Designing a minibinder against lumazine synthase

A binder at this site has to cover exposed hydrophobic side chains on a helix while also accommodating the acids and bases around them. The target was 6,7-dimethyl-8-ribityllumazine synthase from Bacteroidales, an enzyme of riboflavin biosynthesis. All complexes here were modeled, so the structures and binding outcomes are predictions rather than measurements.

Target sequence: MSTHTFFKESTTTPDASNMRFGLVVAEWNSHITDVLLDQAVCALLSAGAKKENIIIKRVPGSFELIFGCSELARYKGVDGIIAIGSVIRGDTPHFDYICNGVTQELARQNSTGEVPIIYGLLTTENEHQAIERIDGTVGRKGEEFAMTAIKMIDFSWSLKK

Starting binder: PDDIFDRIVDRAIAYVEERIERARRARRDGDDDEGSDDARAELERLIARLEELLEVRERLRRN

Computed backbone of the complex, before any changes:
Amino acid sequence: MSTHTFFKESTTTPDASNMRFGLVVAEWNSHITDVLLDQAVCALLSAGAKKENIIIKRVPGSFELIFGCSELARYKGVDGIIAIGSVIRGDTPHFDYICNGVTQELARQNSTGEVPIIYGLLTTENEHQAIERIDGTVGRKGEEFAMTAIKMIDFSWSLKK
Amino acid sequence: PDDIFDRIVDRAIAYVEERIERARRARRDGDDDEGSDDARAELERLIARLEELLEVRERLRRN
């Protein structure tokens, strides 16, 4: 045990209790995206978010994240959006154009919209790499997406004080 | 549980509980190498995470 009462890092995490979140989750590769979703939601709740302020919407695949995030931002019931998807190379030549298209459009929506959109798209060469990013080996990316969302909402709010 | 948030938190708890059991088993069977310190640190992180999730679940049940 450490020599002081706080074992956790002392980094201040903004209070999420008044923040409203939208999660847009691709069904493609759901064995990965559902874990990312679970991690993100649990991290938001741990930071104080209320379940009534968390909207979860599913879309068929990662390309549909583009439309899902755009429409959820227009809903105006959220302060930040987490886009969750997983694209794994190997099946078709579509990997590169899907990844590039989604990435470019989510970036554009961030530069032109009023609501931060967190990039939660895993793009990996194989399934093993994706699993490593959710099982703790390389990371638990869903928790990172949630923390990023909280910080970006806080950033946005700090500019409006 | 019929609430999606209750199901999400219950799954997260079950996952962490399985990881804790695996870590405890590994320490009993092979704790004489360099990985033993990493295994202890991992176990401590998992226990802290479980406590955090249990607090989340209790909060959800009150509200």

The binder had 63 residues and two helices. Each mutant was built on the reference, meaning the best design up to that point, and compared with it.

1. What L60→D did to predicted binding was weaken it greatly. Binder L60, late in helix 2, had rested against target L45 and K51. Aspartate formed a salt bridge with K51 but lost the L45 contact, and the binder docked differently. The ion pair was apparently a poor trade for hydrophobic cover.

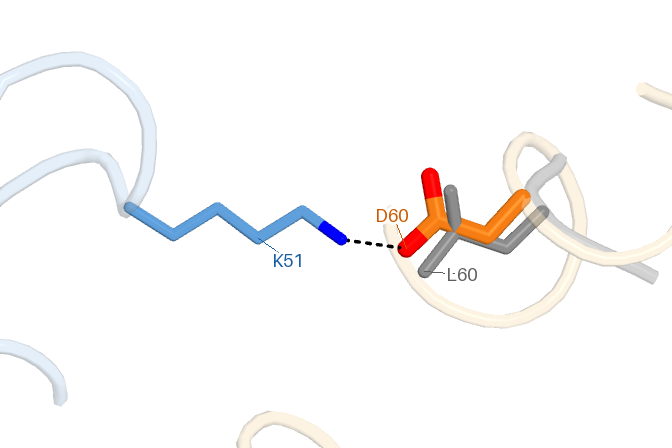
L60→D near target K51, with the old side chain gray, the new one orange and target residues blue, as in all the close-ups. These views use one predicted model apiece and draw its polar contacts as dashes; some don't hold up in repeat predictions, and the text doesn't count them.

2. Consider V56→S. Relative to the reference, modeled affinity was sharply lowered. Binder V56, one turn before L60, had packed against target L45 and S46, and with serine no reliable binding arrangement emerged. A small polar side chain probably left the target's leucine poorly covered.

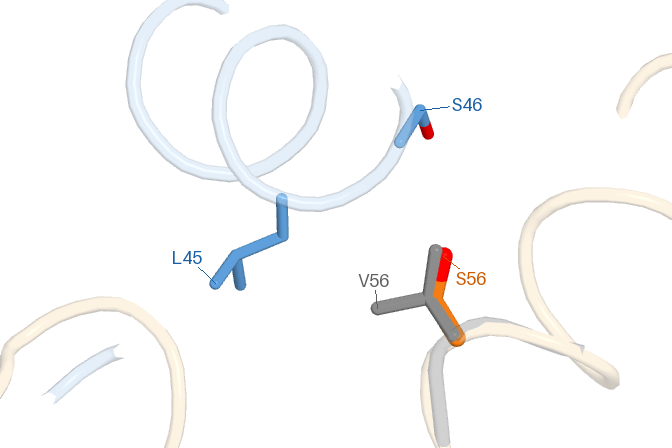
V56→S beside target L45 and S46.

3. The computed outcome of E52→A was a complex about as stable as before. The helix 2 glutamate had leaned on target S46. In a shifted pose, alanine met target F6 instead, and binder R49 settled against target R140. The glutamate seemed dispensable, but the reference stayed.

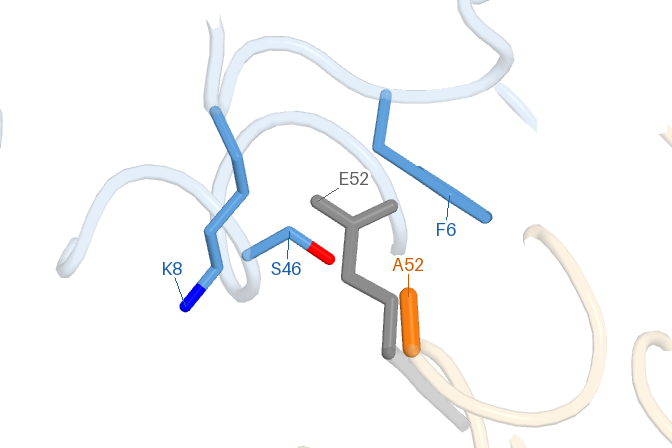
E52→A with target F6, K8 and S46.

4. Predicted affinity after F5→H/V9→P/R19→A/R49→E was much reduced, and the binder could not be placed with confidence. In helix 1, F5 had nestled among target V41, K51, I54 and I56, V9 had grazed target C42 and L45, and R19 had hydrogen-bonded to the backbone of target D135. Binder R49 had paired with target E143. Proline could have disrupted the helix, and glutamate could have repelled E143, but neither was tested alone.

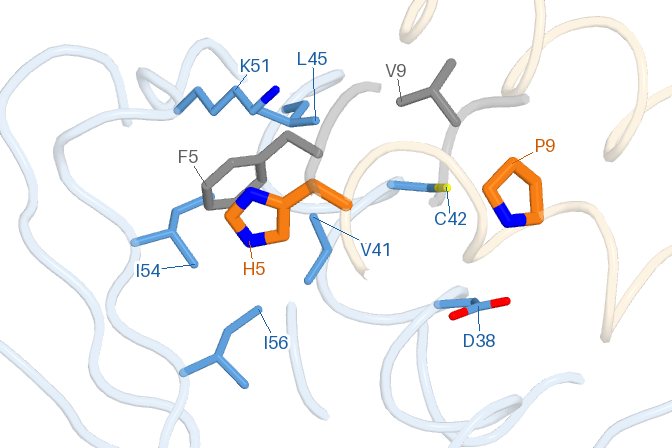
F5→H/V9→P with target V41, C42, L45, K51, I54 and I56.

5. By the model's reckoning, the I8→K mutant bound about as well as the reference. Lysine kept this helix 1 position's packing on target D38 and V41, reached L37 and formed a salt bridge with D38. Its long carbon chain could plausibly stand in for isoleucine. However, its charge lay near target R58, and the binder lost R49's bridge to target E143 and L53's contact with target C42. The swap was not kept.

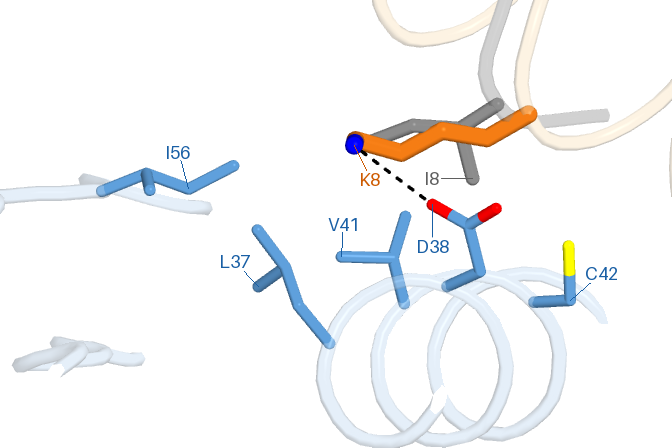
I8→K among target L37, D38 and V41.

6. In this model, E42→R/R49→N/E52→K/R59→Q appeared to leave the binder better at binding, and it became the reference. All four swaps lay in helix 2. Position 42 went from no lasting contact to brushing target G136 and T137. N49 gave up the salt bridge to target E143, K52 lost the contact with target S46, and Q59 lost a hydrogen bond to the backbone of target L45. Binder Y15 gained packing on target D135. These contacts did not readily explain the gain, and no single swap could be credited.

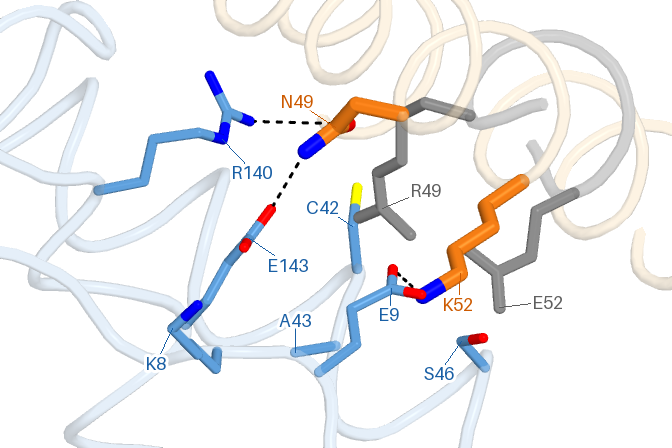
R49→N/E52→K near target S46, R140 and E143.

7. What R7→K/I8→M/V9→A/A12→M did to computed binding was weaken it severely, leaving no dependable pose. Binder R7 had made no steady contact, but I8 had covered target D38 and V41, V9 had packed on C42, and A12 had just reached D38 and C42. Redistributing bulk along helix 1 may have spoiled its fit against the target helix.

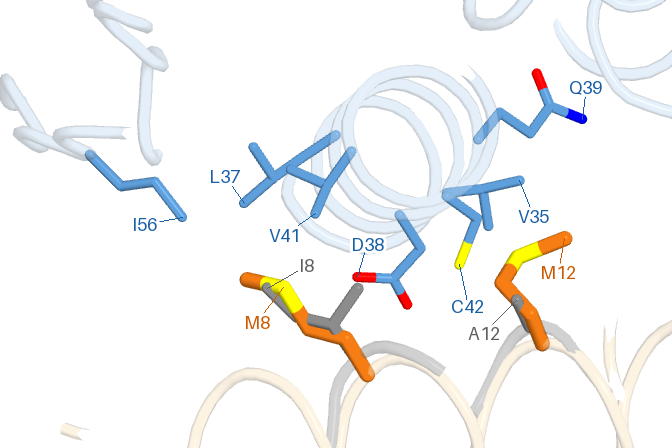
I8→M/A12→M facing target D38, V41 and C42.

8. Consider F5→L/I8→F/R42→K/K52→R. Expected affinity fell far below that of the reference, and the docking was uncertain. Binder positions 42 and 52 had made little contact and kept their charge. Suspicion therefore fell on shrinking F5 and enlarging I8, which both sat on target V41, though the effects could not be separated.

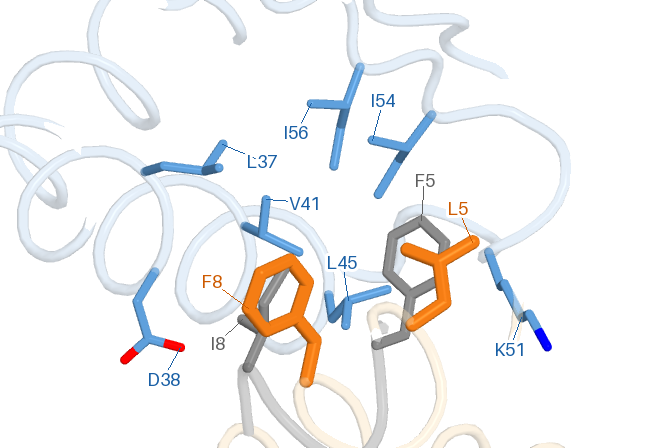
F5→L/I8→F around target D38, V41, I54 and I56.

9. The predicted outcome of F5→Y/A12→V/R19→E/N49→Y was a complex of roughly unchanged stability. Binder Y5 kept the phenylalanine's contacts and added hydrogen bonds to the backbone of target K51 and I54. V12 packed on target D38 and C42, E19 traded contact with target D135 for a salt bridge to R140, and Y49 lay against target E143. The pose shifted, though, and binder Y15 lost target V35 and D135. Gains and losses may have cancelled, and the reference stood.

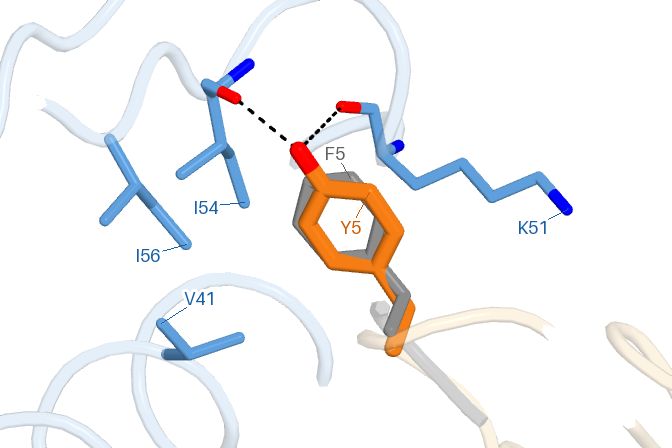
F5→Y among target V41, K51, I54 and I56.

10. Modeled affinity after R45→D was improved, and this mutant became the reference. The helix 2 arginine had found no steady partner, whereas aspartate formed a salt bridge with target R140. Binder R11 also gained packing on target D34. Reversing the charge near a target arginine probably supplied an attraction without sacrificing an existing contact.

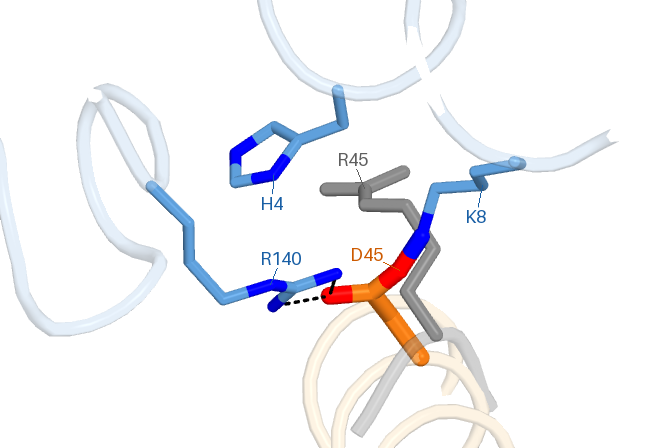
R45→D with target H4, K8 and R140.

11. By the model's reckoning, the A12→R mutant was a weaker binder than the reference. Where the helix 1 alanine had only skimmed target D38 and C42, arginine packed against both and Q39. It also brought a positive charge near target R140, and binder R11 lost its packing on target D34. Repulsion or crowding likely outweighed the extra contact.

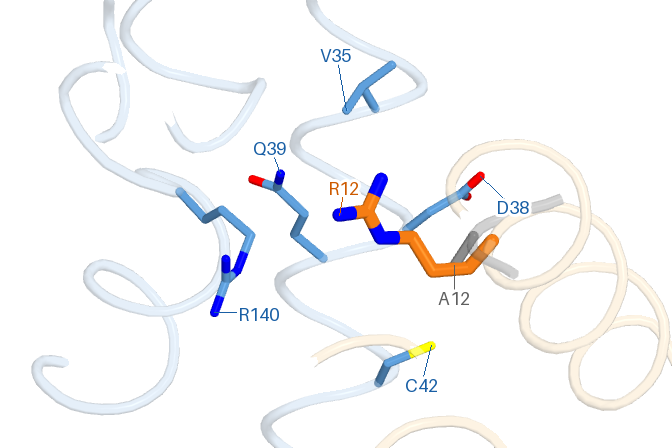
A12→R near target D38, Q39, C42 and R140.

12. In this model, D3→N/Y15→V/E17→R/N49→H appeared to make binding worse, with a shifted pose. In the binder's opening loop, N3 lost the salt bridge to target K51. V15 no longer reached target V35 or D135, and position 17 stayed out of contact. Binder N49, which in this reference packed on target R140 and hydrogen-bonded to E143, gave way to a histidine lying against target F7. Any of these losses could have contributed.

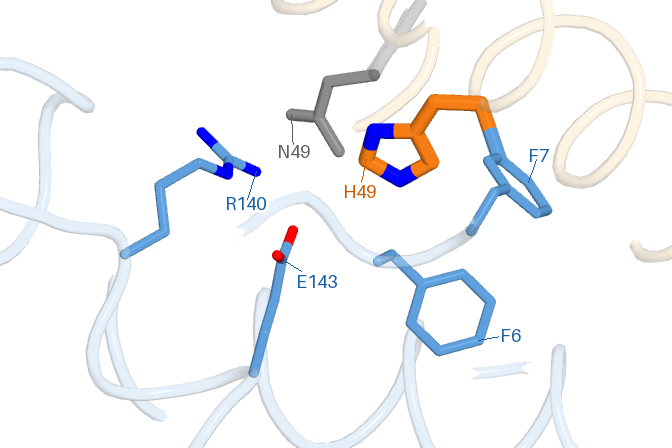
N49→H with target F6, F7, R140 and E143.

13. What F5→L/I8→A/V9→K/K52→R did to predicted binding was weaken it drastically, and no trustworthy pose was found. Binder F5, I8 and V9 had together covered target V41, C42, I54 and I56, while K52 had rested on target S46. Shrinking two hydrophobic side chains and charging a third probably dismantled helix 1's contact patch.

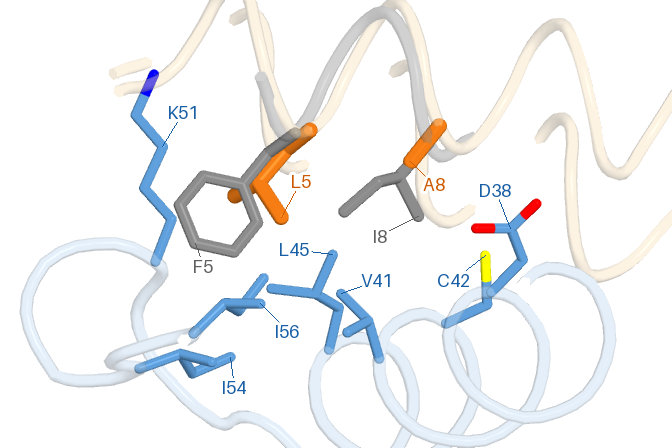
F5→L/I8→A against target V41, C42, I54 and I56.

14. Consider L53→I. Relative to the reference, computed affinity was greatly lowered. The helix 2 leucine had packed on target C42, but isoleucine met target L45 in a different docking arrangement. The two are isomers, which suggests that shape mattered here: isoleucine branches closer to the backbone and may not fit the same space.

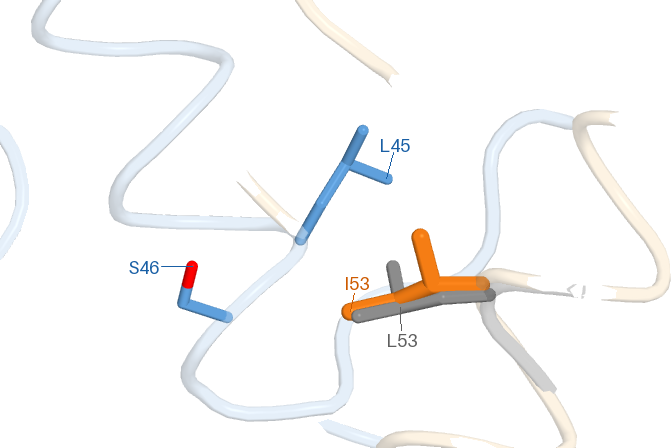
L53→I beside target L45 and S46.

15. The modeled outcome of F5→D/V9→I/R11→K/Y15→W was a heavily destabilized complex in a different pose. Binder D5 lost the aromatic ring's contacts, and I9 left target C42 to graze L45. K11 lacked the arginine's salt bridges to target D34 and D38, while W15 sat on target S46 instead of V35 and D135. With so much of helix 1's grip altered, no one swap could be blamed.

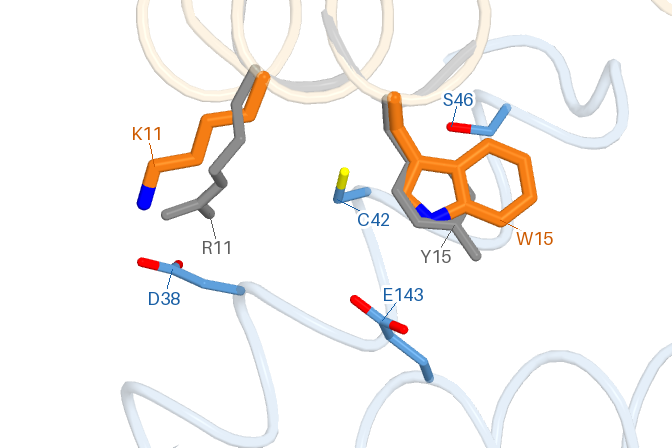
R11→K/Y15→W with target D38, C42, S46 and E143.

16. Predicted affinity after Y15→V was reduced. The helix 1 tyrosine had spanned target V35 and D135, and valine, presumably too short, held neither. Binder R11's packing on target D34 and N49's hydrogen bond to target E143 also disappeared. This swap alone could therefore account for the decline in mutant 12.

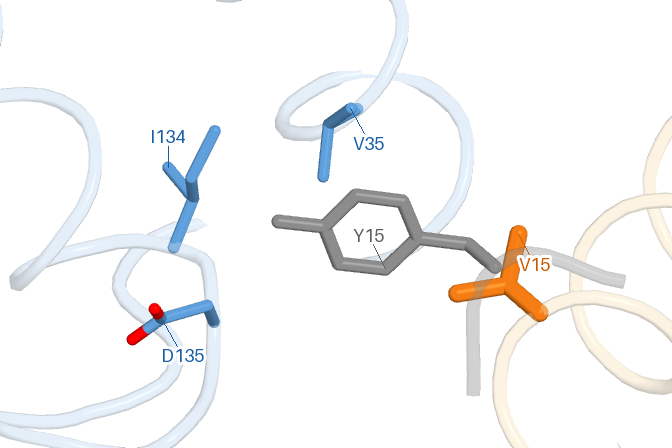
Y15→V near target V35, I134 and D135.

17. By the model's reckoning, the F5→D/I8→F/D45→M/L46→Y mutant was a far weaker binder, with no convincing pose. It put a charge where binder F5 had met hydrophobic target residues, and a ring where I8 had fitted against target V41. Methionine could not keep D45's salt bridge to target R140, and tyrosine enlarged a position that had only brushed target D135. Several causes were plausible.

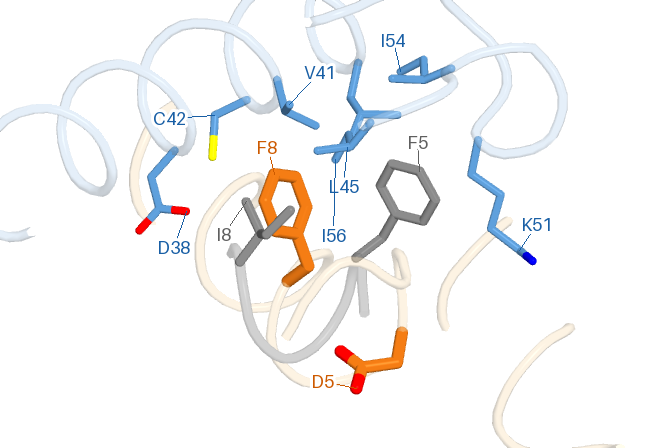
F5→D/I8→F around target D38, V41, K51, I54 and I56.

18. In this model, Q59→W appeared to leave binding no better or worse. Near the end of helix 2, glutamine had lightly touched target L45, and tryptophan made equally slight contact with target A49. The large ring apparently found little to bury itself against, and it was not kept.

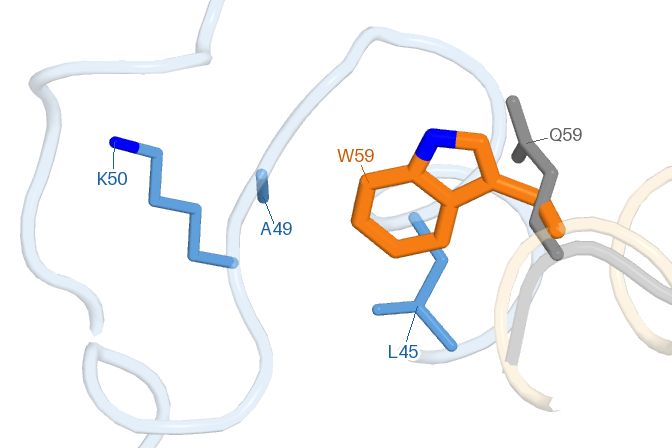
Q59→W near target L45, A49 and K50.

19. What F5→L/R11→K/Y15→R/V56→F did to expected binding was weaken it greatly, and the binder's placement became unreliable. Position 5 lost its ring beside target I54 and I56, and position 15 lost its ring beside target V35. Position 11 lost the arginine that bridged target D34 and D38, while F56 added bulk over target L45. Disturbing both helices may have been too much, but the individual costs were unknown.

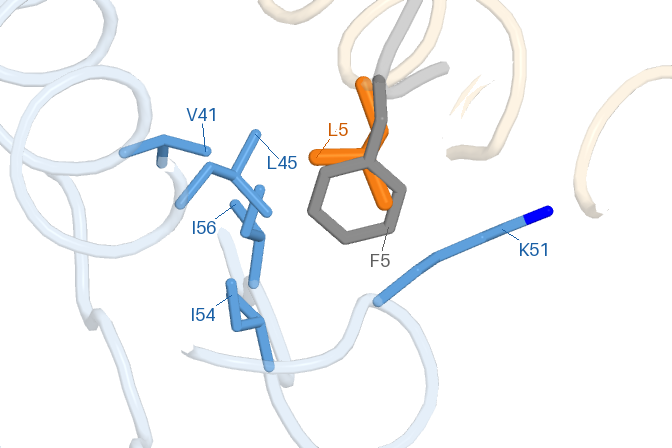
F5→L among target V41, L45, K51, I54 and I56.

The best design overall was mutant 10, carrying E42→R/R45→D/R49→N/E52→K/R59→Q. It was predicted to bind better than the start, with a confidently modeled interface in which binder R42 formed a salt bridge with target D135 and hydrogen bonds to T137 and the D135 backbone.

Final binder: PDDIFDRIVDRAIAYVEERIERARRARRDGDDDEGSDDARARLEDLIANLEKLLEVREQLRRN

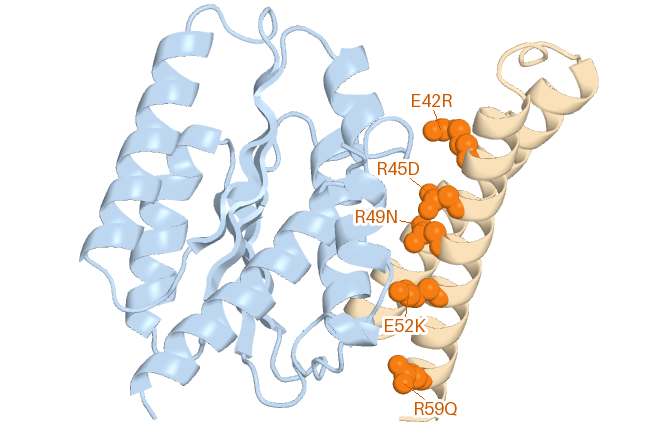
The whole final complex, with the target pale blue, the binder pale orange and side chains that differ from the start as orange spheres.

For this target, the predictions favored well-fitted hydrophobic cover over its C42 and L45, supplied by binder L53, V56 and L60. On helix 1 they favored Y15 reaching target V35 and D135, and an aromatic residue at position 5 against target V41, I54 and I56, although position 5 was never changed alone. Binder position 8 accepted isoleucine or lysine, while positions 52 and 59 were forgiving.

Around that core, the predictions favored complementary charges, most clearly an acid at binder position 45 facing target R140. The best design also paired binder D3 with target K51, R11 with target D34 and D38, and R42 with target D135, though their separate worth was untested. The swaps to avoid in the binder were small polar or acidic replacements at 56 and 60, isoleucine at 53, a short side chain at 15 and arginine at 12.